A nanobody against an mRNA interferase

The nanobody in this example covers a surface of strands and loops on an mRNA interferase from Bacteroidota. The patch combines hydrophobic side chains, exposed backbone groups and the positive charges of lysine and arginine. All structures and binding effects described here come from computation, not experiment.

Target sequence: MNIKQYEIILVNLNPSIGSEIKKIRPCVVISPDEMNKYLQNVIIAPITNTSKPYPTRLELNNKGITGWIVLDQIRIIDKARIIKSLSKLSTKEITITKQILKEFLVD

Starting binder sequence: QVQLVETGGGLVQPGGSLRLSCTASGYTDDDYVDNWVRQAPGKGLEWLSGIFQDDGLIYYVDSVKGRFTISRDNAKNTLYLQMNSLQPDDTAVYFCARIVVDEKTGRITDYWGQGTQVTVSS

Residues are numbered sequentially along each chain, without an antibody numbering scheme. Each round makes two mutations in the working design, the best binder so far, so neither mutation is judged alone.

Round 1 makes Y59→F and V101→I. In CDR2, Y59 rests against target I65 and L86; in CDR3, V101 meets target N12 and I24. Should the binder carry both mutations, its predicted affinity falls sharply. No reliable bound arrangement emerges, leaving it unclear whether the missing hydroxyl or the added bulk is responsible.

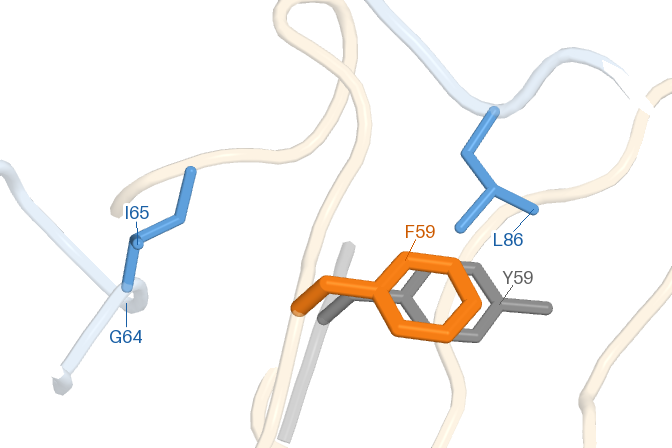
Y59→F near target G64, I65 and L86, with the old side chain gray, the new one orange and target residues blue. In every panel, a dashed line is a polar contact in that particular model; the text follows the consensus of the predictions, so the two can differ.

Round 2 makes D54→F and D102→P. Binder D54 lies against target K23 and forms a salt bridge with target R25, while D102 grazes target N14. With this pair, modelled binding comes out about equal to that of the working design, which is kept. F54 still touches target K23, and P102 has no lasting contact. The R25 bridge disappears, as does one between binder E103 and target K23, suggesting that neither is essential here.

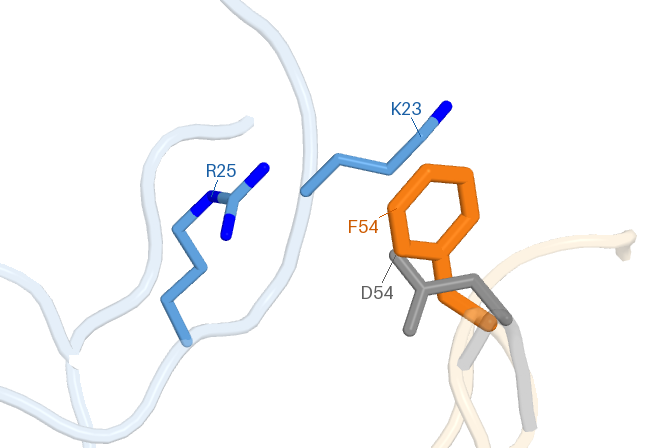
D54→F beside target K23 and R25.

Round 3 makes G56→D and L57→G. Binder G56 skims target N49, whereas L57 nestles among target P26, I47, T48, N49 and I65. The computed effect on binding is strongly unfavorable, and the binder cannot be placed with confidence. Glycine probably leaves the leucine's largely hydrophobic pocket empty, although aspartate may also strain the loop.

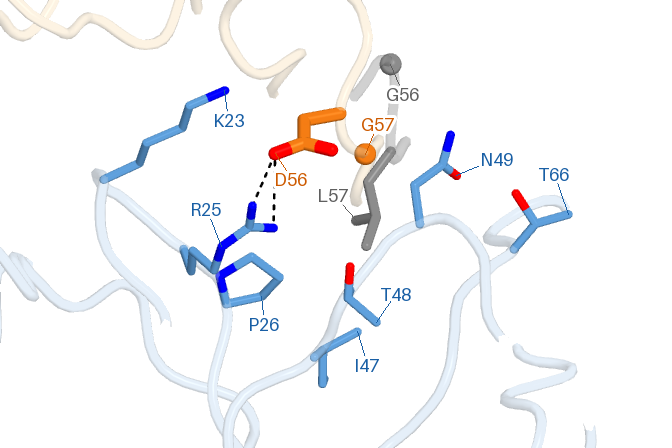
G56→D and L57→G with target residues including P26, I47, T48 and N49.

Round 4 makes F52→I and E103→D. The binder's F52 ring covers target L10, I24, R25 and P26, and E103 pairs with target K23. Should the binder take these mutations, its affinity is expected to hold steady, so the working design stays. I52 retains only target P26, and D103 brushes target N14. Binder D31 trades a hydrogen bond to the target I24 backbone for a salt bridge with K23, which may offset the losses.

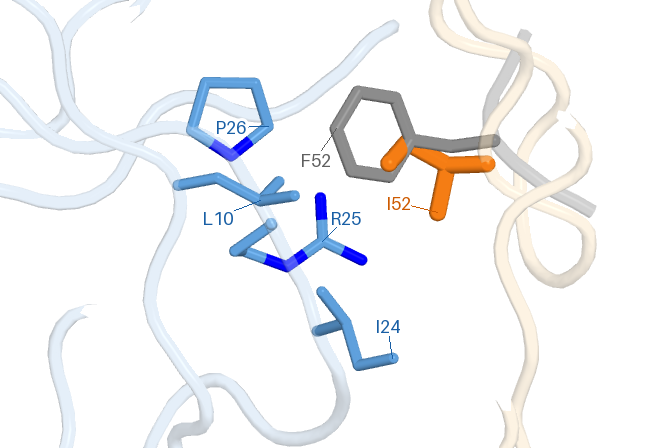
F52→I beside target L10, I24, R25 and P26.

Round 5 makes Y59→N and E103→L, replacing the ring against target I65 and L86 and the acid paired with target K23. With these changes, predicted binding is far weaker than for the working design, and no dependable complex results. Since earlier rounds lose the E103 bridge without apparent cost, suspicion falls on the small, polar asparagine as a substitute for tyrosine.

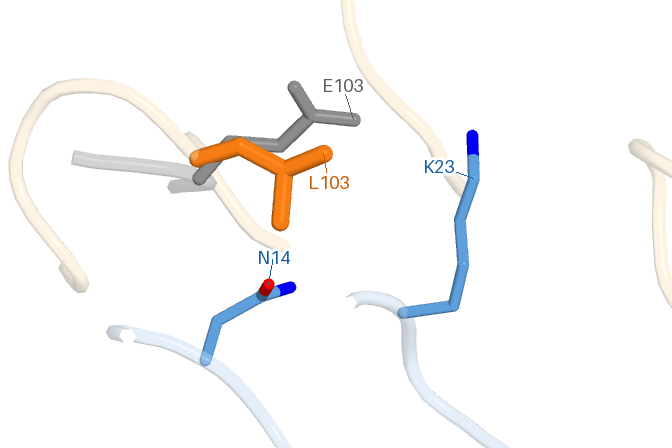
E103→L near target N14 and K23, with the variant laid onto the working design's pose.

Round 6 makes F52→W and D54→W. Binder F52 contacts target L10 and I24 through P26, and D54 contacts target K23 and R25. The calculation rates the pair as highly unfavorable for binding and finds no convincing placement. Each position has tolerated another substitution, so two tryptophans this close together may simply be too bulky.

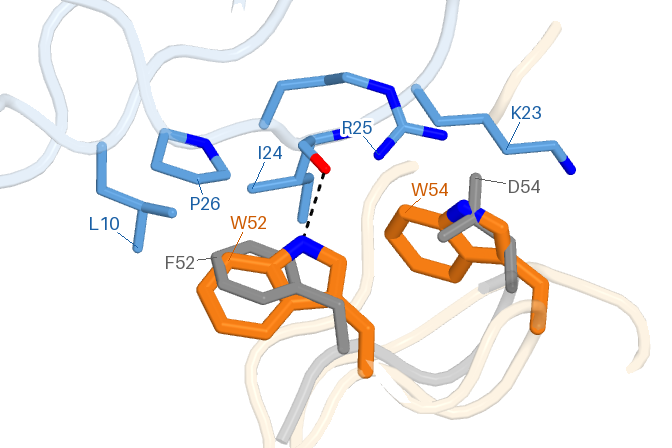
F52→W and D54→W with target L10, K23, I24, R25 and P26.

Round 7 makes D29→S and I108→V. In CDR1, D29 has no persistent target contact; in CDR3, I108 leans on target I83. Should the binder carry both, its predicted affinity rises greatly, and this variant becomes the working design. S29 likewise has no steady partner, and V108 keeps the same one, so their own contacts do not explain the gain. Target K23 now pairs with binder D30 and D54 instead of E103, suggesting that the loops settle differently around this charge.

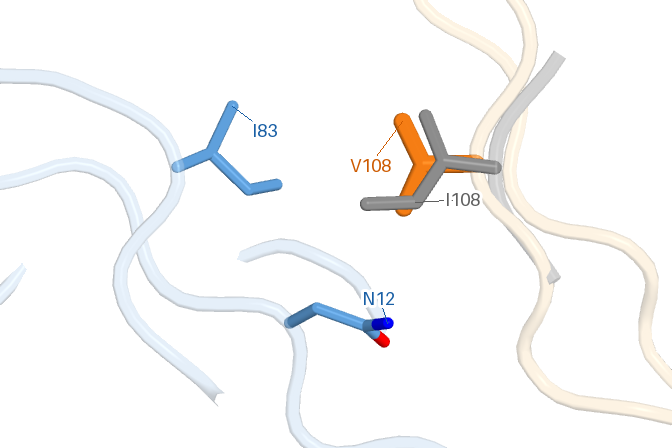
I108→V beside target N12 and I83.

Round 8 makes V101→L and V108→I, enlarging the valine against target N12 and I24 and restoring isoleucine against target I83. With both, computed binding comes out weaker than for the working design. L101 additionally reaches target N14, binder I99 meets target L10, and the binder Y60 backbone bonds to target S87. However, binder D30 loses its bridge to target K23 and binder D31 its hydrogen bond to target N14. These polar losses may outweigh the new contacts.

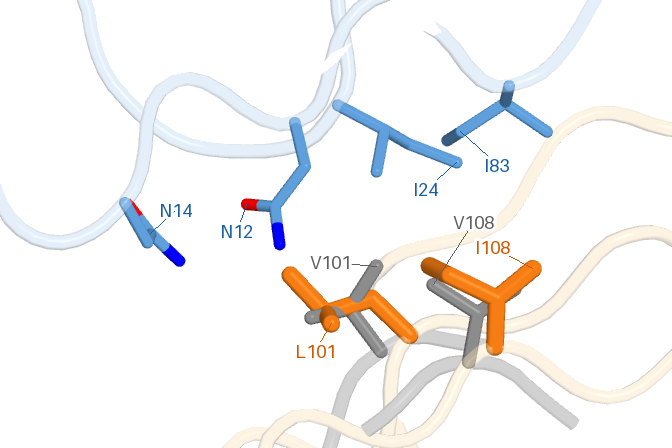
V101→L and V108→I with target N12, N14, I24 and I83.

Round 9 makes D54→T and G106→A. Binder D54 now forms a salt bridge with target K23, and G106 lightly touches target N12. The predicted effect on binding is very unfavorable. T54 stays against the lysine without pairing with its charge, binder E103 resumes its bridge there, and the A106 backbone bonds to target N12. The acid at 54 may matter more in this arrangement than in round 2, though alanine's part cannot be separated.

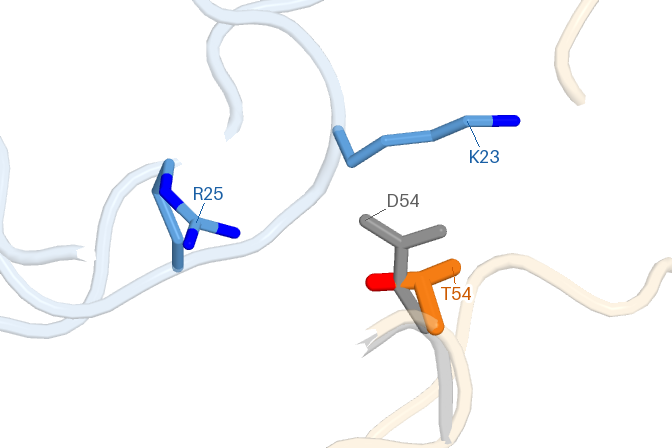
D54→T beside target K23 and R25.

Round 10 makes Y32→I and L57→V. Binder Y32 just reaches target I24, while L57 occupies the pocket lined by target P26, I47 and I65. Should the binder adopt this pair, its modelled affinity drops steeply, with no trustworthy bound structure. Valine is hydrophobic too, but it is shorter and branches nearer the backbone, so it may fill the pocket poorly.

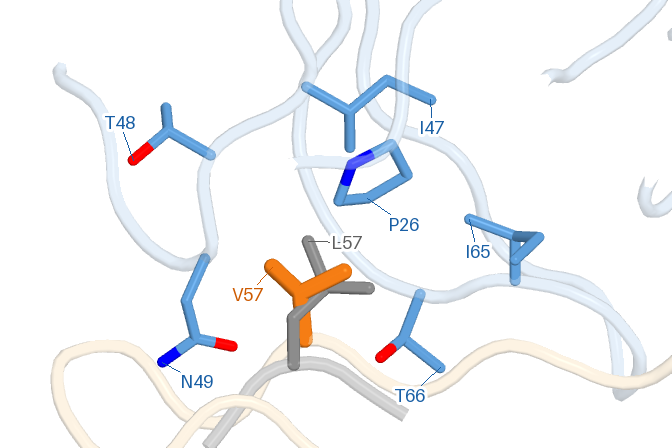
L57→V among target P26, I47, T48, N49, I65 and T66.

Round 11 makes Y59→R and G106→K, replacing the ring on target I65 and L86 and the glycine near target N12. With these mutations, predicted binding is weaker than for the working design. R59 makes only glancing contacts, while K106 bonds through its backbone to target N12 and rests on N14. Among several nearby shifts, binder L57 loses target I65 and binder I58 loses its backbone pairing with target T66. Arginine seems a poor match for this hydrophobic patch.

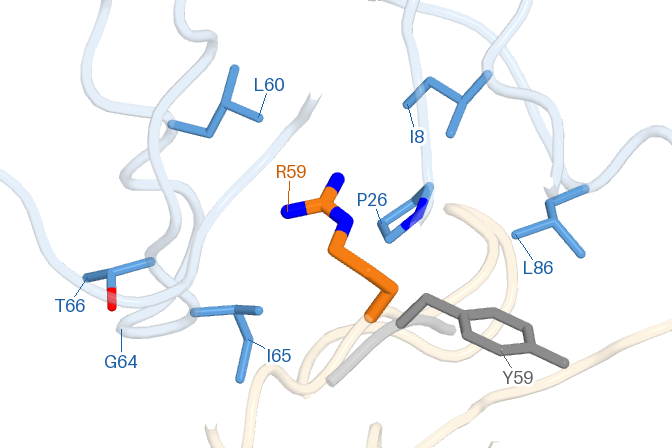
Y59→R with target residues including I65, T66 and L86.

Round 12 makes F52→V and Y59→R, exchanging the ring over target L10 and P26 and the ring against target I65 and L86. The computed effect on binding is severely unfavorable, and the binder's position is uncertain. Both variants containing R59 fare poorly, and shrinking residue 52 plausibly removes further hydrophobic support.

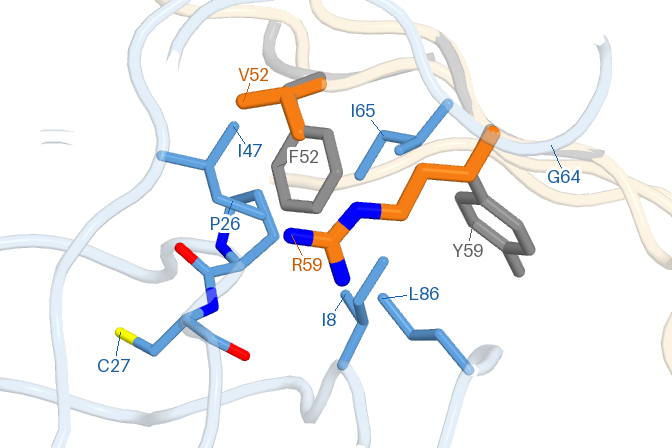
F52→V and Y59→R near target P26, I47, I65 and L86, with the variant superimposed on the working design's pose.

Round 13 makes D55→L and L57→Q. Binder D55 forms a salt bridge with target R25 and hydrogen bonds with target N49, next to the pocket holding binder L57. Should the binder carry these mutations, its affinity is predicted to fall a long way. No well-defined complex is available to inspect, but the chemistry suggests two mismatches: leucine cannot pair with arginine, and glutamine brings a polar amide into hydrophobic surroundings.

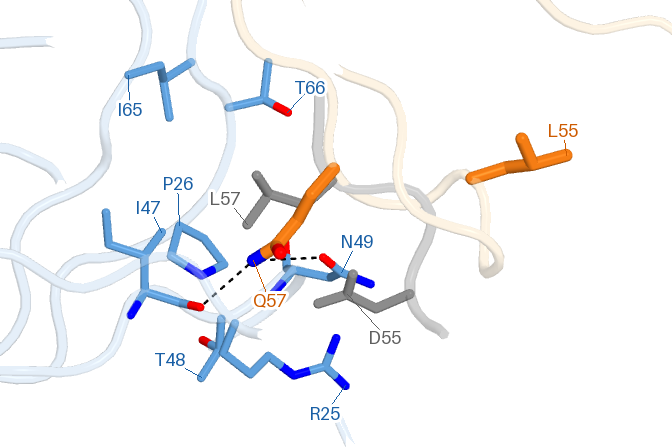
D55→L and L57→Q with target residues including R25, P26, I47 and N49.

Round 14 makes F52→G and I58→L. Binder F52 spans target L10 and I24 through P26, and I58 hydrogen bonds through its backbone to target T66. With the pair, modelled binding comes out much weaker than for the working design, without a settled binding geometry. Leucine can in principle make the same backbone bonds, so losing the whole side chain at 52 is the likelier cause.

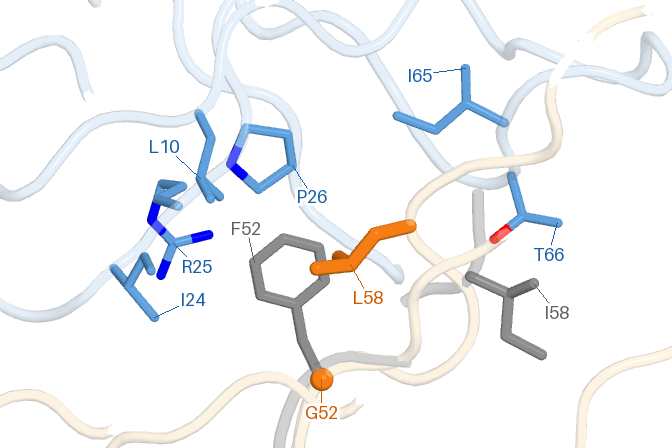
F52→G and I58→L near target L10, I24, P26 and T66, with the variant overlaid on the working design's pose.

Round 15 makes V101→G and G106→L. Binder V101 sits against target N12 and I24, while G106 scarcely meets target N12. The predicted effect on binding is favorable, and both mutations enter the working design. G101 only grazes target I24, but L106 lies against target R81 and makes a backbone hydrogen bond to N12. The binder D102 backbone also bonds to target N14. Alanine and lysine at 106 make the N12 bond too, so the gain more plausibly reflects leucine's reach to the arginine, a more flexible CDR3, or both.

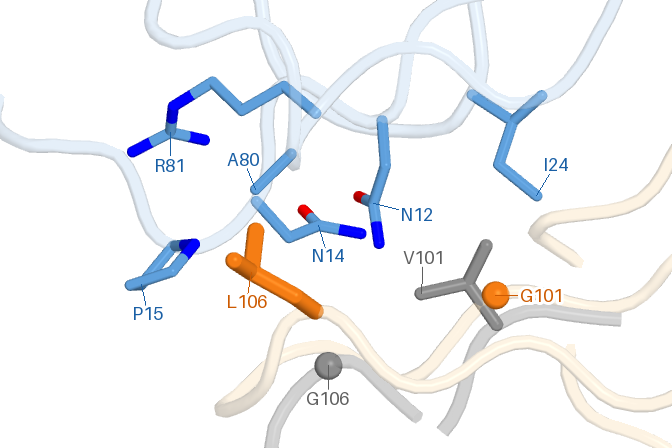
V101→G and G106→L with target residues including N12, N14, I24 and R81.

Round 16 makes L57→H and T105→D. Binder L57 fills its pocket around target P26, I47 and I65, and T105 brushes target N12, N14 and P15. Should the binder take both, its computed affinity falls markedly. H57 keeps most of the pocket contacts, losing target T48 and gaining a hydrogen bond to the target T66 backbone. The D105 backbone bonds to target N12. These bonds may not repay the cost of placing a flat, polar ring where leucine fits.

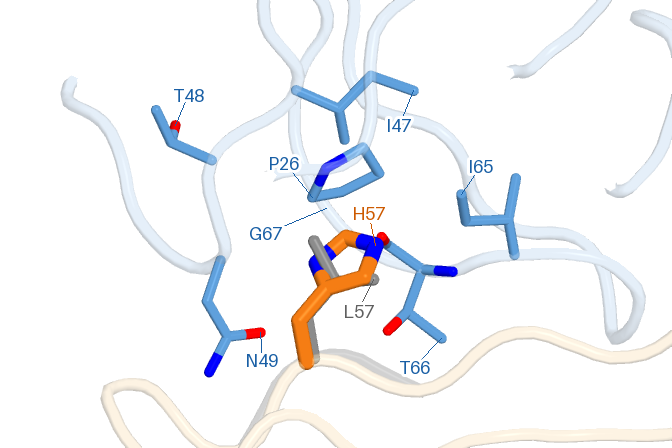
L57→H among target P26, I47, T48, N49, I65 and T66.

The best design overall is that of round 15, carrying D29→S, V101→G, G106→L and I108→V. It is predicted to bind far better than the starting design, and its interface is modelled with confidence.

Final binder sequence: QVQLVETGGGLVQPGGSLRLSCTASGYTSDDYVDNWVRQAPGKGLEWLSGIFQDDGLIYYVDSVKGRFTISRDNAKNTLYLQMNSLQPDDTAVYFCARIVGDEKTLRVTDYWGQGTQVTVSS

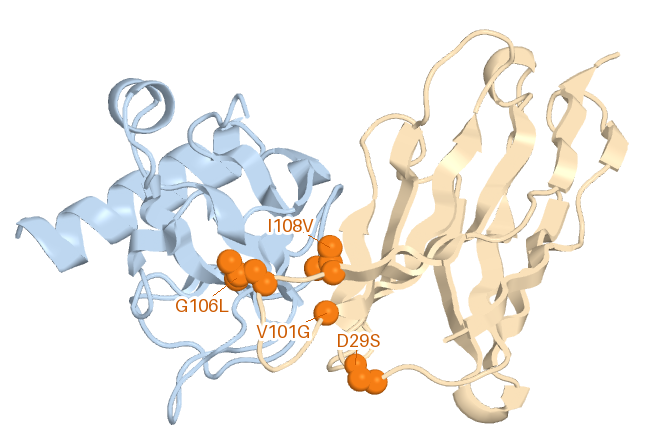
The whole final complex, with the target pale blue, the binder pale orange and side chains that differ from the start as orange spheres.

The predictions favor a binder anchored by CDR2. They prefer leucine at 57, in the pocket around target P26, I47 and I65, and tyrosine at 59, against target I65 and L86. Every variant that changes either does worse, although always alongside a second mutation. Binder position 52 appears to need a substantial hydrophobic side chain, such as phenylalanine or isoleucine. Backbone bonds from binder I58 and Y60 to target T66 and G64 border this core.

Around it, the models favor acids at binder 54 and 55 facing target K23 and R25, though the need for D54 seems to depend on context. In CDR3 they favor glycine at 101 together with leucine at 106 against target R81, and valine at 108 against target I83. The changes to avoid are smaller or more polar residues at 57, replacement of the tyrosine at 59, a very small residue at 52, paired tryptophans at 52 and 54, and probably added bulk at 101.